Researcher: The surface this antibody Fv covers is a helical face and a neighbouring helix end on a DUF2384 domain-containing protein from Actinomycetes.

Target: MTSAAEIAREMADEVVRTRRTVAALGAAIEAAHVRASPALARAVQAEEGLYQRIADEFGLLTSAEAGRRLGSRSKAARNLALSARRDGQLLALRRGRYDLFPGFQFDDHGARPVVAALIALGEEHERSEAGLVQWLMAPTTYLDGLRPVDVIDDPDRLLSVAREAFGVQW

Starting Fv: VH: QVQLQQSGPRLVRPSQTLSLTCAISGDSISNDKAIWNWIRQSPSRGLEWLGYTRYRDSWLNDYAVSVKSRITVNPDTSRNQFTLQLNSVTPEDTALYYCARQLRPTPLGYWGQGTLVTVSS VL: QSALTQPASVSGSPGQSITISCTGTSSDVELIFAVSWYQQHPDKAPKVLLYYAIIRKSGVSSRFSGSKSGNTASLTISGLQAEDQADYHCSSHLINGTWVFGGGTKLTVL

Modelled complex:
């Protein structure tokens, strides 16, 4: 069994690797900027900015880190997180070959149950995982300018706001 | 379209084993997004979840505490079906038995037609 | 004895709204698992109406709606119709991963 100190260090190391990957992608796109359109470069930087804000404020966890947050103390932690995502219990953002799990979806007891409800609600309204994460991180008038993530500890309120927001027709 | 077709005896003597089969069409029992459940219904207890089988790298089971010592749910991949075995039955096990598929996002979206099993001497 | 309590029966007239409650009898039910609602006509298997308390299954009439507050979930049927006469069941997952069902509610349309 991995000690609590080892788990904490592994989590910190994976956060650093994730941040380096995000930064390297931004640098690689900026280096290719000479040949690419300015609009494409700005779009990539905007997406990178969102991932960086999540990473800084909440963490972006690897599947192994997410699995440990679900309570796995074994080498099977990666598979536990991937299975939870496939069962609609966790959100993940795909970056290249990696699935990155926003840290806001975990509490002291594991995965927040409201996350599964949000995923199911999103599926009913054709919102992707990425769309849900964007919605959670953006201020909304439904919450007087708060972000949905700011009320994640009040799951009934969060789910009610989501139902109102996702039901609006454009 | 997914359909669940149940079969099995409708009368079982006390102390014997109740055995029911749920045949699946329109999906595979090895669909690792599905959970294959047994539920029963009686006037005294209403709907009562009994247990499931599912595939996640291996076959996994979970059972209701009330029957855990007597129940087995087995997949049969060659026939695309799953079975319920309930040992040592008593008249309290008389009920209408259902199989049902749980698939995300719907909890129990597809149900078999039901099989009324009477446990009597 | 079920961990979820429902009224044994409710009744209403065509066009009215009625509400069926589903109340947890243990703290485990109120903590983590969303409730589901099923409609069951005589001699038929249950049919899912709502899940995660508020999400209506595709194809289910908008007359059916759900809410959850504290340890109680509610199913509301507006514009009551004769075909709504049926049994209604709630269910939830407990923290330990098992399922429970309420005792069921017989809705009579007068």
């Amino acid at each position: 069994m991995t000690s609590a100190a080892e788990i904490a260090r592994e989590m910190a190391d994976e956060v650093v690797r994730t941040r380096r990957t995000v930064a390297a992608l931004g640098a690689a796109i900026e280096a290719a900027h000479v040949r690419a359109s300015p609009a494409l470069a700005r779009a990539v930087q905007a997406e990178e900015g969102l991932y960086q804000r999540i990473a800084d404020e909440f963490g972006l966890l690897t599947s192994a880190e997410a699995g440990r947050r679900l309570g796995s103390r074994s080498k099977a932690a990666r598979n536990l997180a991937l299975s939870a995502r496939r069962d609609g219990q966790l959100l993940a953002l795909r970056r290249g070959r990696y699935d990155l799990f926003p840290g806001f979806q975990f509490d002291d007891h594991g995965a927040r149950p409201v996350v599964a409800a949000l995923i199911a609600l999103g599926e009913e309204h054709e919102r992707s995982e990425a769309g849900l994460v964007q919605w959670l991180m953006a201020p909304t008038t439904y919450l007087d300018g708060l972000r949905p993530v700011d009320v994640i500890d009040d799951p009934d309120r969060l789910l009610s706001v989501a139902r109102e927001a996702f039901g609006v027709q454009w | 379209q997914v359909q669940l077709q149940q079969s099995g005896p409708r009368l079982v003597r006390p102390s014997q084993t109740l055995s029911l089969t749920c045949a699946i069409s329109g999906d595979s029992i090895s669909n690792d997004k599905a959970i294959w459940n047994w539920i029963r219904q009686s006037p005294s207890r209403g709907l009562e979840w009994l247990g499931y089988t599912r595939y996640r790298d291996s076959w996994l089971n979970d059972y209701a505490v009330s029957v855990k010592s007597r129940i087995t749910v087995n997949p049969d991949t060659s026939r695309n079906q799953f079975t319920l075995q309930l040992n040592s039955v008593t008249p309290e096990d008389t009920a209408l038995y259902y199989c049902a598929r749980q698939l995300r996002p719907t909890p129990l979206g597809y149900w078999g037609q039901g099989t009324l099993v009477t446990v009597s001497s | 004895q079920s961990a979820l309590t429902q009224p044994a029966s409710v009744s209403g007239s065509p066009g009215q709204s009625i509400t069926i409650s589903c109340t947890g009898t243990s703290s485990d039910v109120e903590l983590i698992f969303a409730v589901s609602w099923y409609q069951q006509h005589p001699d038929k298997a249950p049919k899912v109406l709502l899940y995660y308390a508020i999400i209506r299954k595709s194809g289910v009439s908008s007359r059916f709606s759900g809410s959850k507050s504290g340890n109680t979930a509610s199913l509301t049927i507006s514009g009551l119709q004769a075909e709504d006469q049926a049994d209604y069941h709630c269910s939830s997952h407990l923290i330990n991963g098992t399922w429970v069902f309420g005792g069921g509610t017989k809705l009579t349309v007068l």

Modeller: All binding effects described here come from predicted structures, not from experiments. HC and LC mark the binder's heavy and light chains, each numbered sequentially, and residues without a chain label belong to the target.

Researcher: What does HC R56→Y do?

Modeller: The arginine, in CDR-H2, hydrogen-bonds to S83 and forms a salt bridge with D87, though it lies near the positive R86. The swap gives a far poorer predicted binder, with no reliable placement on the target. Losing those polar bonds may matter in this background. The start remains the working design.

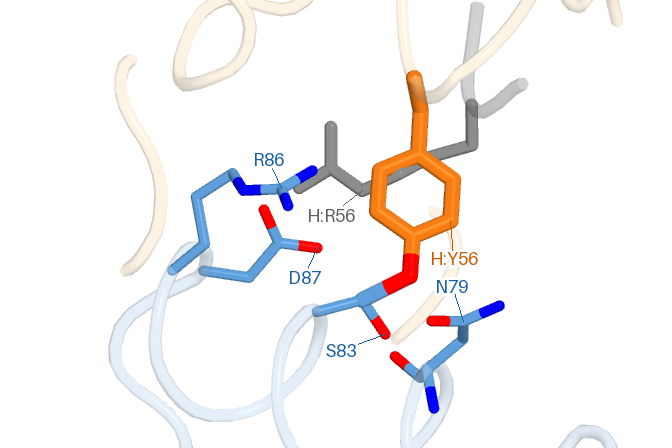
HC R56→Y near S83, R86 and D87, with the old side chain gray, the new one orange and target residues blue. Only one of the repeated predictions is pictured each time, with dashes for its possible hydrogen bonds; the text follows the consensus of the predictions, so the two can differ.

Researcher: And HC P105→A?

Modeller: This CDR-H3 proline rests against A120. Computed binding goes up, and the swap is kept. Alanine only grazes D87 and G88, while contacts shift elsewhere: HC D57 pairs with R86, and LC G66 loses its bond to R163. Removing the rigid proline may let the interface resettle.

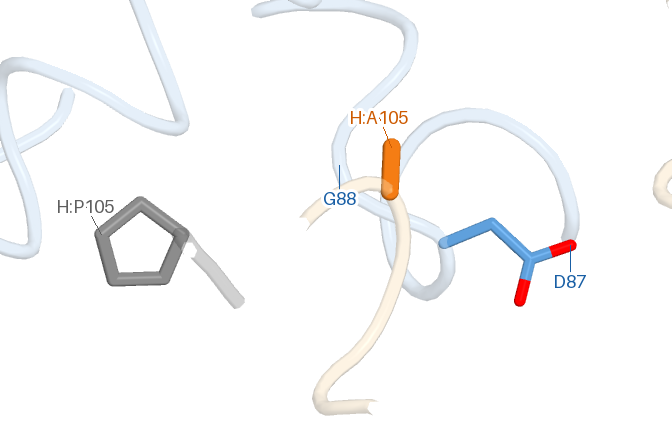
HC P105→A beside D87 and G88, with the old binder overlaid on the new pose.

Researcher: What about HC R56→Y/LC A34→R?

Modeller: HC R56 contacts S83, R86 and D87, while LC A34, in CDR-L1, has no consistent partner. This design comes out ahead in the prediction, so both swaps carry forward. The tyrosine lies against R86 and the new arginine brushes Q89, although HC D32 and HC D57 lose their salt bridges to R86. Relieving repulsion could help, but tyrosine alone does badly in the starting design, so any benefit seems to depend on the other swaps.

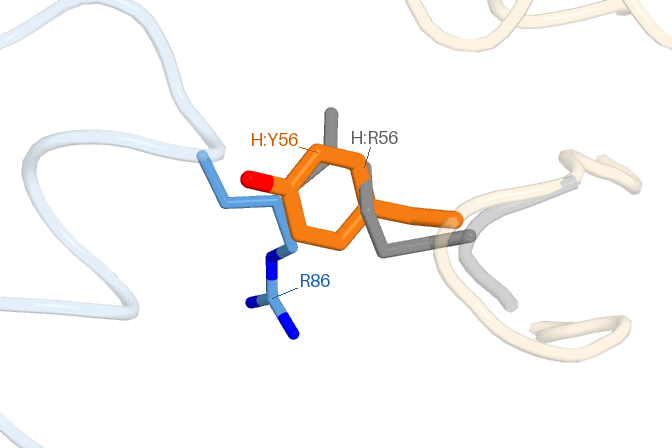
HC R56→Y beside R86, with the old binder overlaid on the new pose.

Researcher: How does HC L103→Y/LC K57→Y fare?

Modeller: The leucine skims E123 and the lysine skims E124. The modelled interaction gets much weaker. Each tyrosine keeps the same faint contact, so the contacts explain little. Extra bulk or lost positive charge near these glutamates could be responsible.

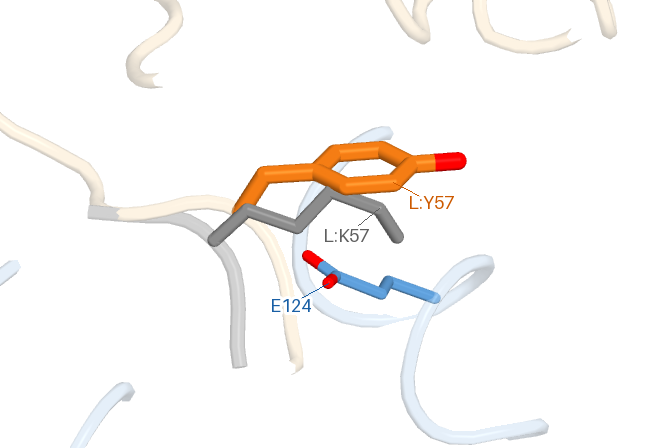
LC K57→Y beside E124.

Researcher: What happens with LC I54→V?

Modeller: This CDR-L2 isoleucine touches D156. Computed binding is about level, and the working design stands. Valine makes no lasting contact, suggesting that this touch contributes little.

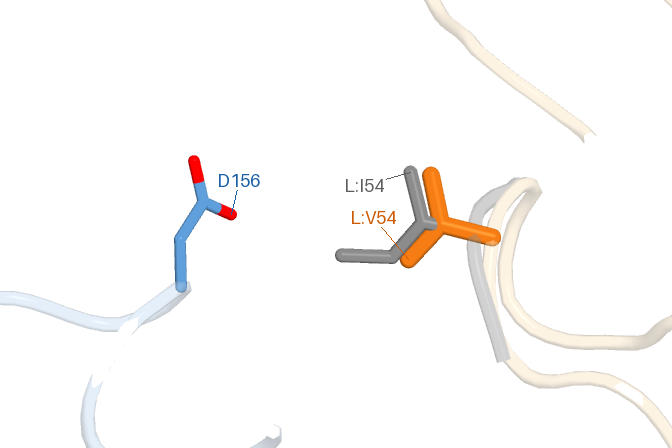
LC I54→V near D156.

Researcher: And HC R104→N/HC A105→R?

Modeller: HC R104 hydrogen-bonds to the R85 backbone, lies along D87 and G88, and forms a salt bridge with E123. HC A105 grazes D87, G88 and A120. The pair is expected to be a weaker binder. Asparagine hardly reaches R86 and E123, while the new arginine bonds to the D87 backbone and meets G88 and Q89. The relocated charge probably cannot replace the link between the two target patches.

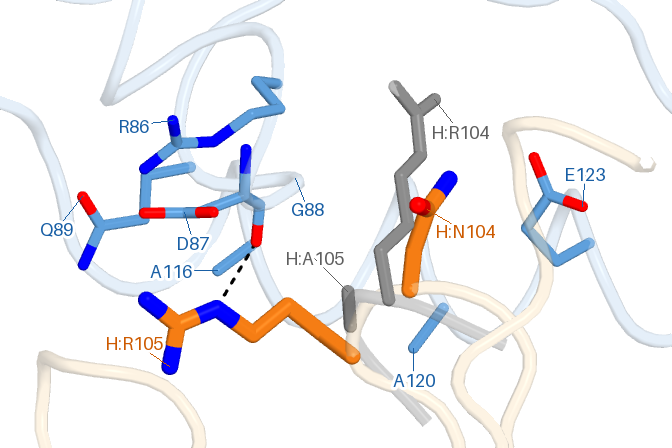
HC R104→N/HC A105→R among R86, D87, G88, Q89 and E123.

Researcher: What comes of HC L103→Y/LC R56→D?

Modeller: The leucine lightly touches E123, and the arginine sits near the like-charged R163. Computed binding goes down sharply. Aspartate might seem suited to R163, but only brushes it and E124, while LC Y51 loses contact with L121. The HC tyrosine is now common to two large predicted losses, which makes it suspect, though neither design isolates it.

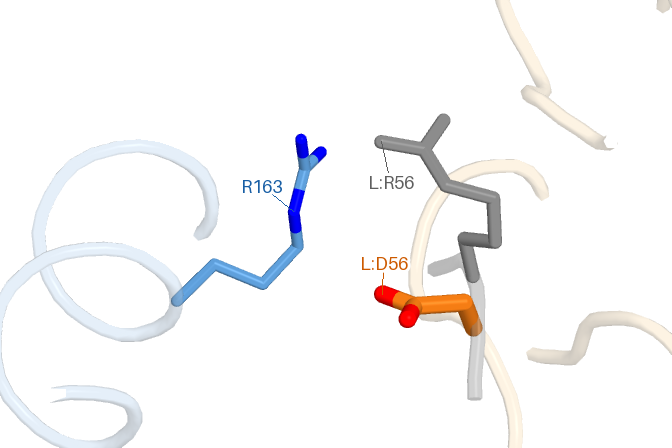
LC R56→D near R163.

Researcher: How about LC I55→L/LC R56→Q?

Modeller: The isoleucine meets L159, and the arginine again neighbours R163. The prediction is roughly a tie, so neither swap is kept. Leucine leans on L121 and R163, and glutamine grazes E124. Removing the like charge brings no evident gain in this pairing.

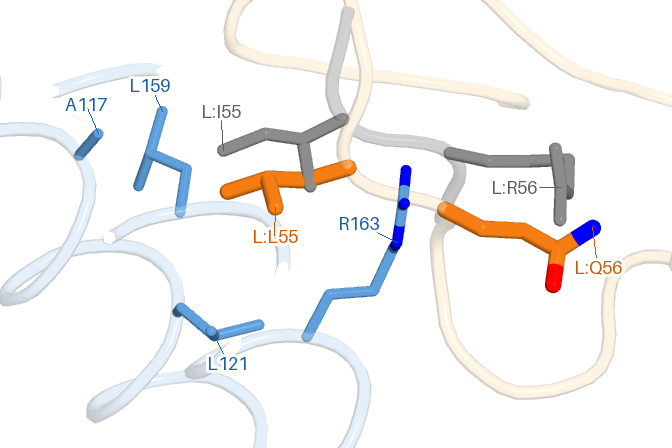
LC I55→L/LC R56→Q near L121, L159 and R163.

Researcher: What does HC Y56→W/LC S58→K do?

Modeller: The tyrosine rests on R86, and the serine's backbone hydrogen-bonds to E124. Modelled binding holds about steady, leaving the working design unchanged. Tryptophan still covers R86, and lysine keeps the backbone bond while also lying against E124. Both apparently preserve the existing roles.

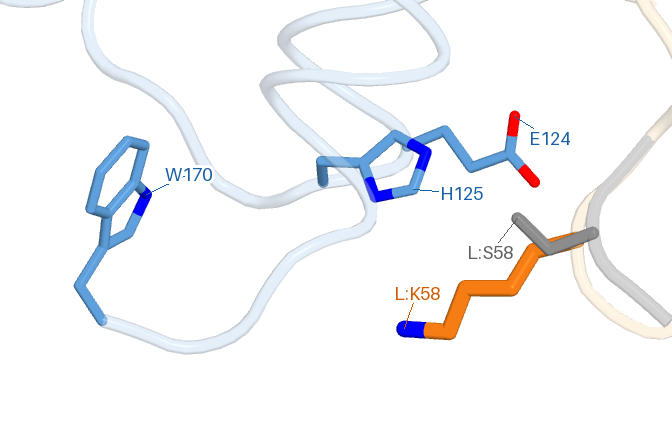
LC S58→K near E124, H125 and W170.

Researcher: And LC Y52→D?

Modeller: This CDR-L2 ring spreads over A116, A117 and A120. The design comes out far behind in the prediction. Aspartate retains only A117, and HC R104 loses its packing against D87 and G88. An alanine patch offers a carboxylate nothing in return for shedding water, so a broad ring probably suits it much better.

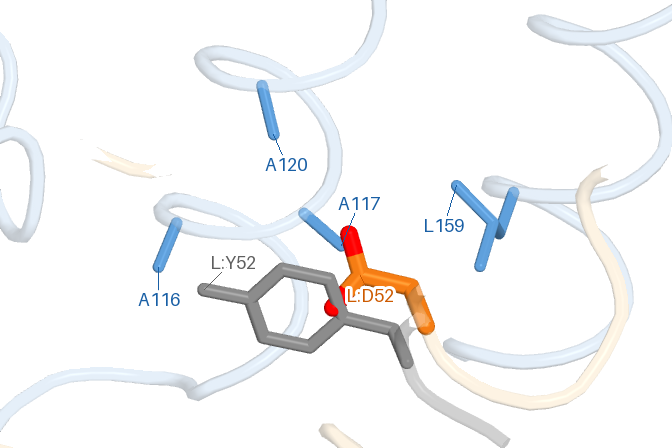
LC Y52→D facing A116, A117 and A120.

Researcher: Where does HC R54→K land?

Modeller: This CDR-H2 arginine forms a salt bridge with D87 and lies against the like-charged R86, bonding to its backbone. Predicted binding scarcely moves, and arginine stays. Lysine keeps the salt bridge, while HC Y56 gains hydrogen bonds to R86 and D87. Positive charge may matter more here than exact shape.

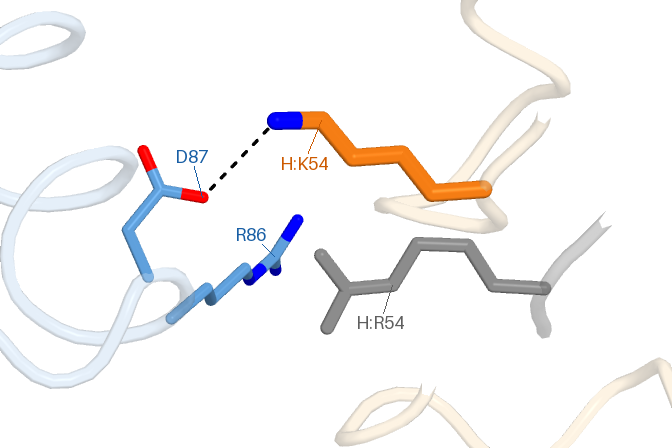
HC R54→K beside R86 and D87.

Researcher: What about LC Y51→V/LC I54→L?

Modeller: The framework tyrosine covers A120, L121 and E124 and hydrogen-bonds to that glutamate. The isoleucine touches D156. This is a much poorer predicted binder, with no trustworthy pose from which to read contacts. Since LC position 54 tolerates valine, losing the tyrosine is the likelier cause, though the leucine may contribute.

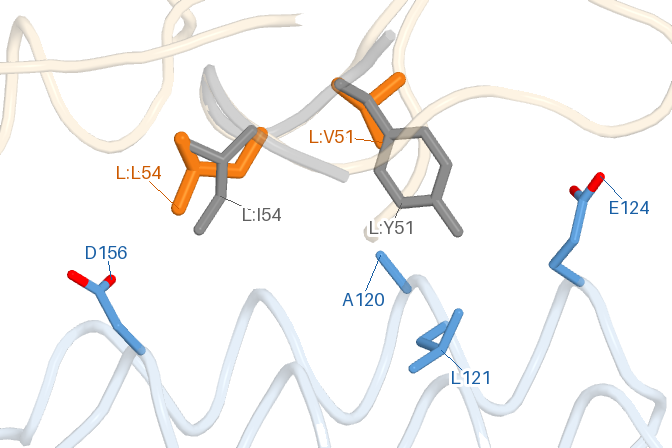
LC Y51→V/LC I54→L near A120, L121, E124 and D156.

Researcher: And LC E30→V/LC Y51→L?

Modeller: The CDR-L1 glutamate just reaches P113, and the tyrosine has the same hold on A120, L121 and E124. The modelled interaction gets far weaker, and the binder's placement is again uncertain. Both designs suggest that an aliphatic side chain cannot replace the ring and hydroxyl, although each includes another swap.

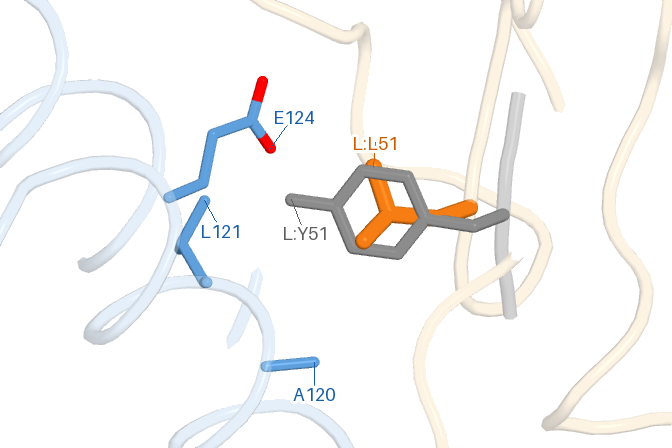
LC Y51→L near A120, L121 and E124.

Researcher: How does HC S30→T/HC T106→G fare?

Modeller: The CDR-H1 serine has no regular target contact, while the CDR-H3 threonine sits against A120. The result is expected to be a stronger binder and becomes the working design. HC T30 also lacks a steady partner, and HC G106 only skims A120, so new contacts do not explain the gain. Glycine might ease crowding or free the loop, but the swaps cannot be separated.

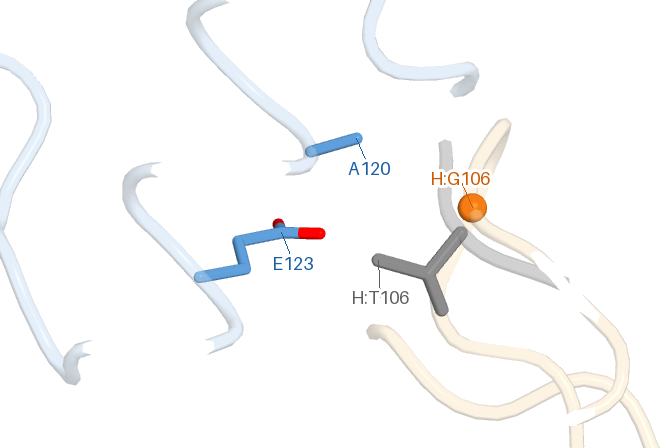
HC T106→G near A120 and E123.

Researcher: What happens with HC A105→Y/LC F33→W?

Modeller: The alanine brushes D87, G88 and Q89, and the CDR-L1 phenylalanine contacts P113 and A117. Computed binding goes down, so neither swap stays. Tyrosine hydrogen-bonds to D87 and tryptophan extends to V114, P155 and L159, but HC R104 loses its bond to the R85 backbone. The larger rings may disturb the fit more than their added contacts repay.

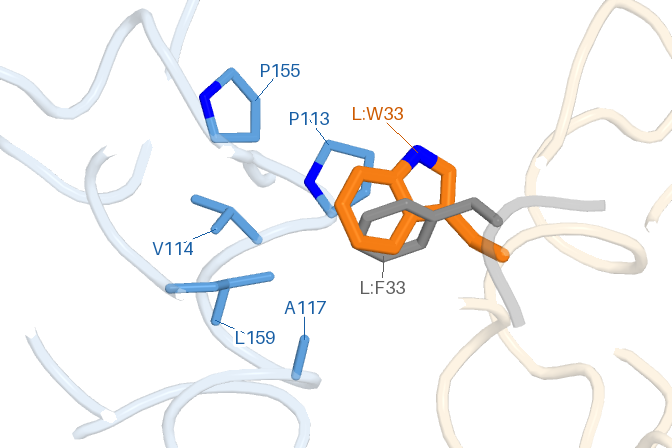
LC F33→W among P113, V114, A117, P155 and L159.

Researcher: Which design is best overall?

Modeller: The one carrying HC S30→T/HC R56→Y/HC P105→A/HC T106→G/LC A34→R. It is a far better predicted binder than the start, with a confidently modelled interface.

Its sequence: VH: QVQLQQSGPRLVRPSQTLSLTCAISGDSITNDKAIWNWIRQSPSRGLEWLGYTRYYDSWLNDYAVSVKSRITVNPDTSRNQFTLQLNSVTPEDTALYYCARQLRAGPLGYWGQGTLVTVSS VL: QSALTQPASVSGSPGQSITISCTGTSSDVELIFRVSWYQQHPDKAPKVLLYYAIIRKSGVSSRFSGSKSGNTASLTISGLQAEDQADYHCSSHLINGTWVFGGGTKLTVL

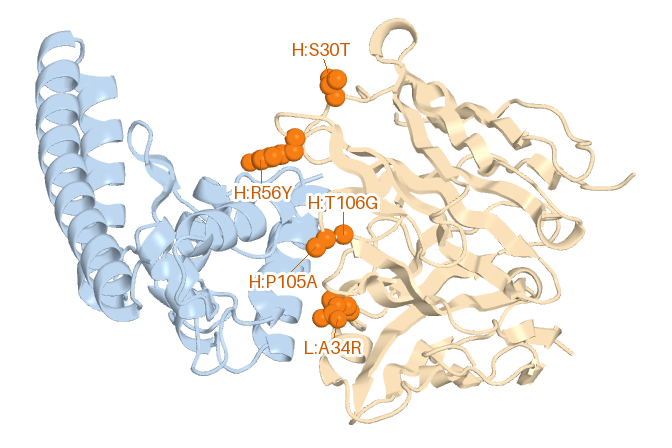
The final complex, with the target pale blue, the binder pale orange and side chains that differ from the start as orange spheres.

Researcher: What does this target want from a binder?

Modeller: On the helical face, the predictions favor aromatic cover: LC Y52 over A116, A117 and A120, and LC Y51 against L121 with a hydrogen bond to E124. At the neighbouring helix end, they favor HC R104 linking the R85 backbone to E123, and arginine or lysine at HC 54 for D87. Tyrosine or tryptophan at HC 56 suits R86 once HC A105 and LC R34 are present.

They also lean toward small residues at HC 105 and, less certainly, HC 106, while LC 54, LC 55 and LC 58 allow some variation. They argue against aspartate on the alanine patch and, from paired swaps only, against replacing LC Y51 or HC R104 or adding bulk at HC 103 or HC 105. More contact alone does not ensure stronger predicted binding.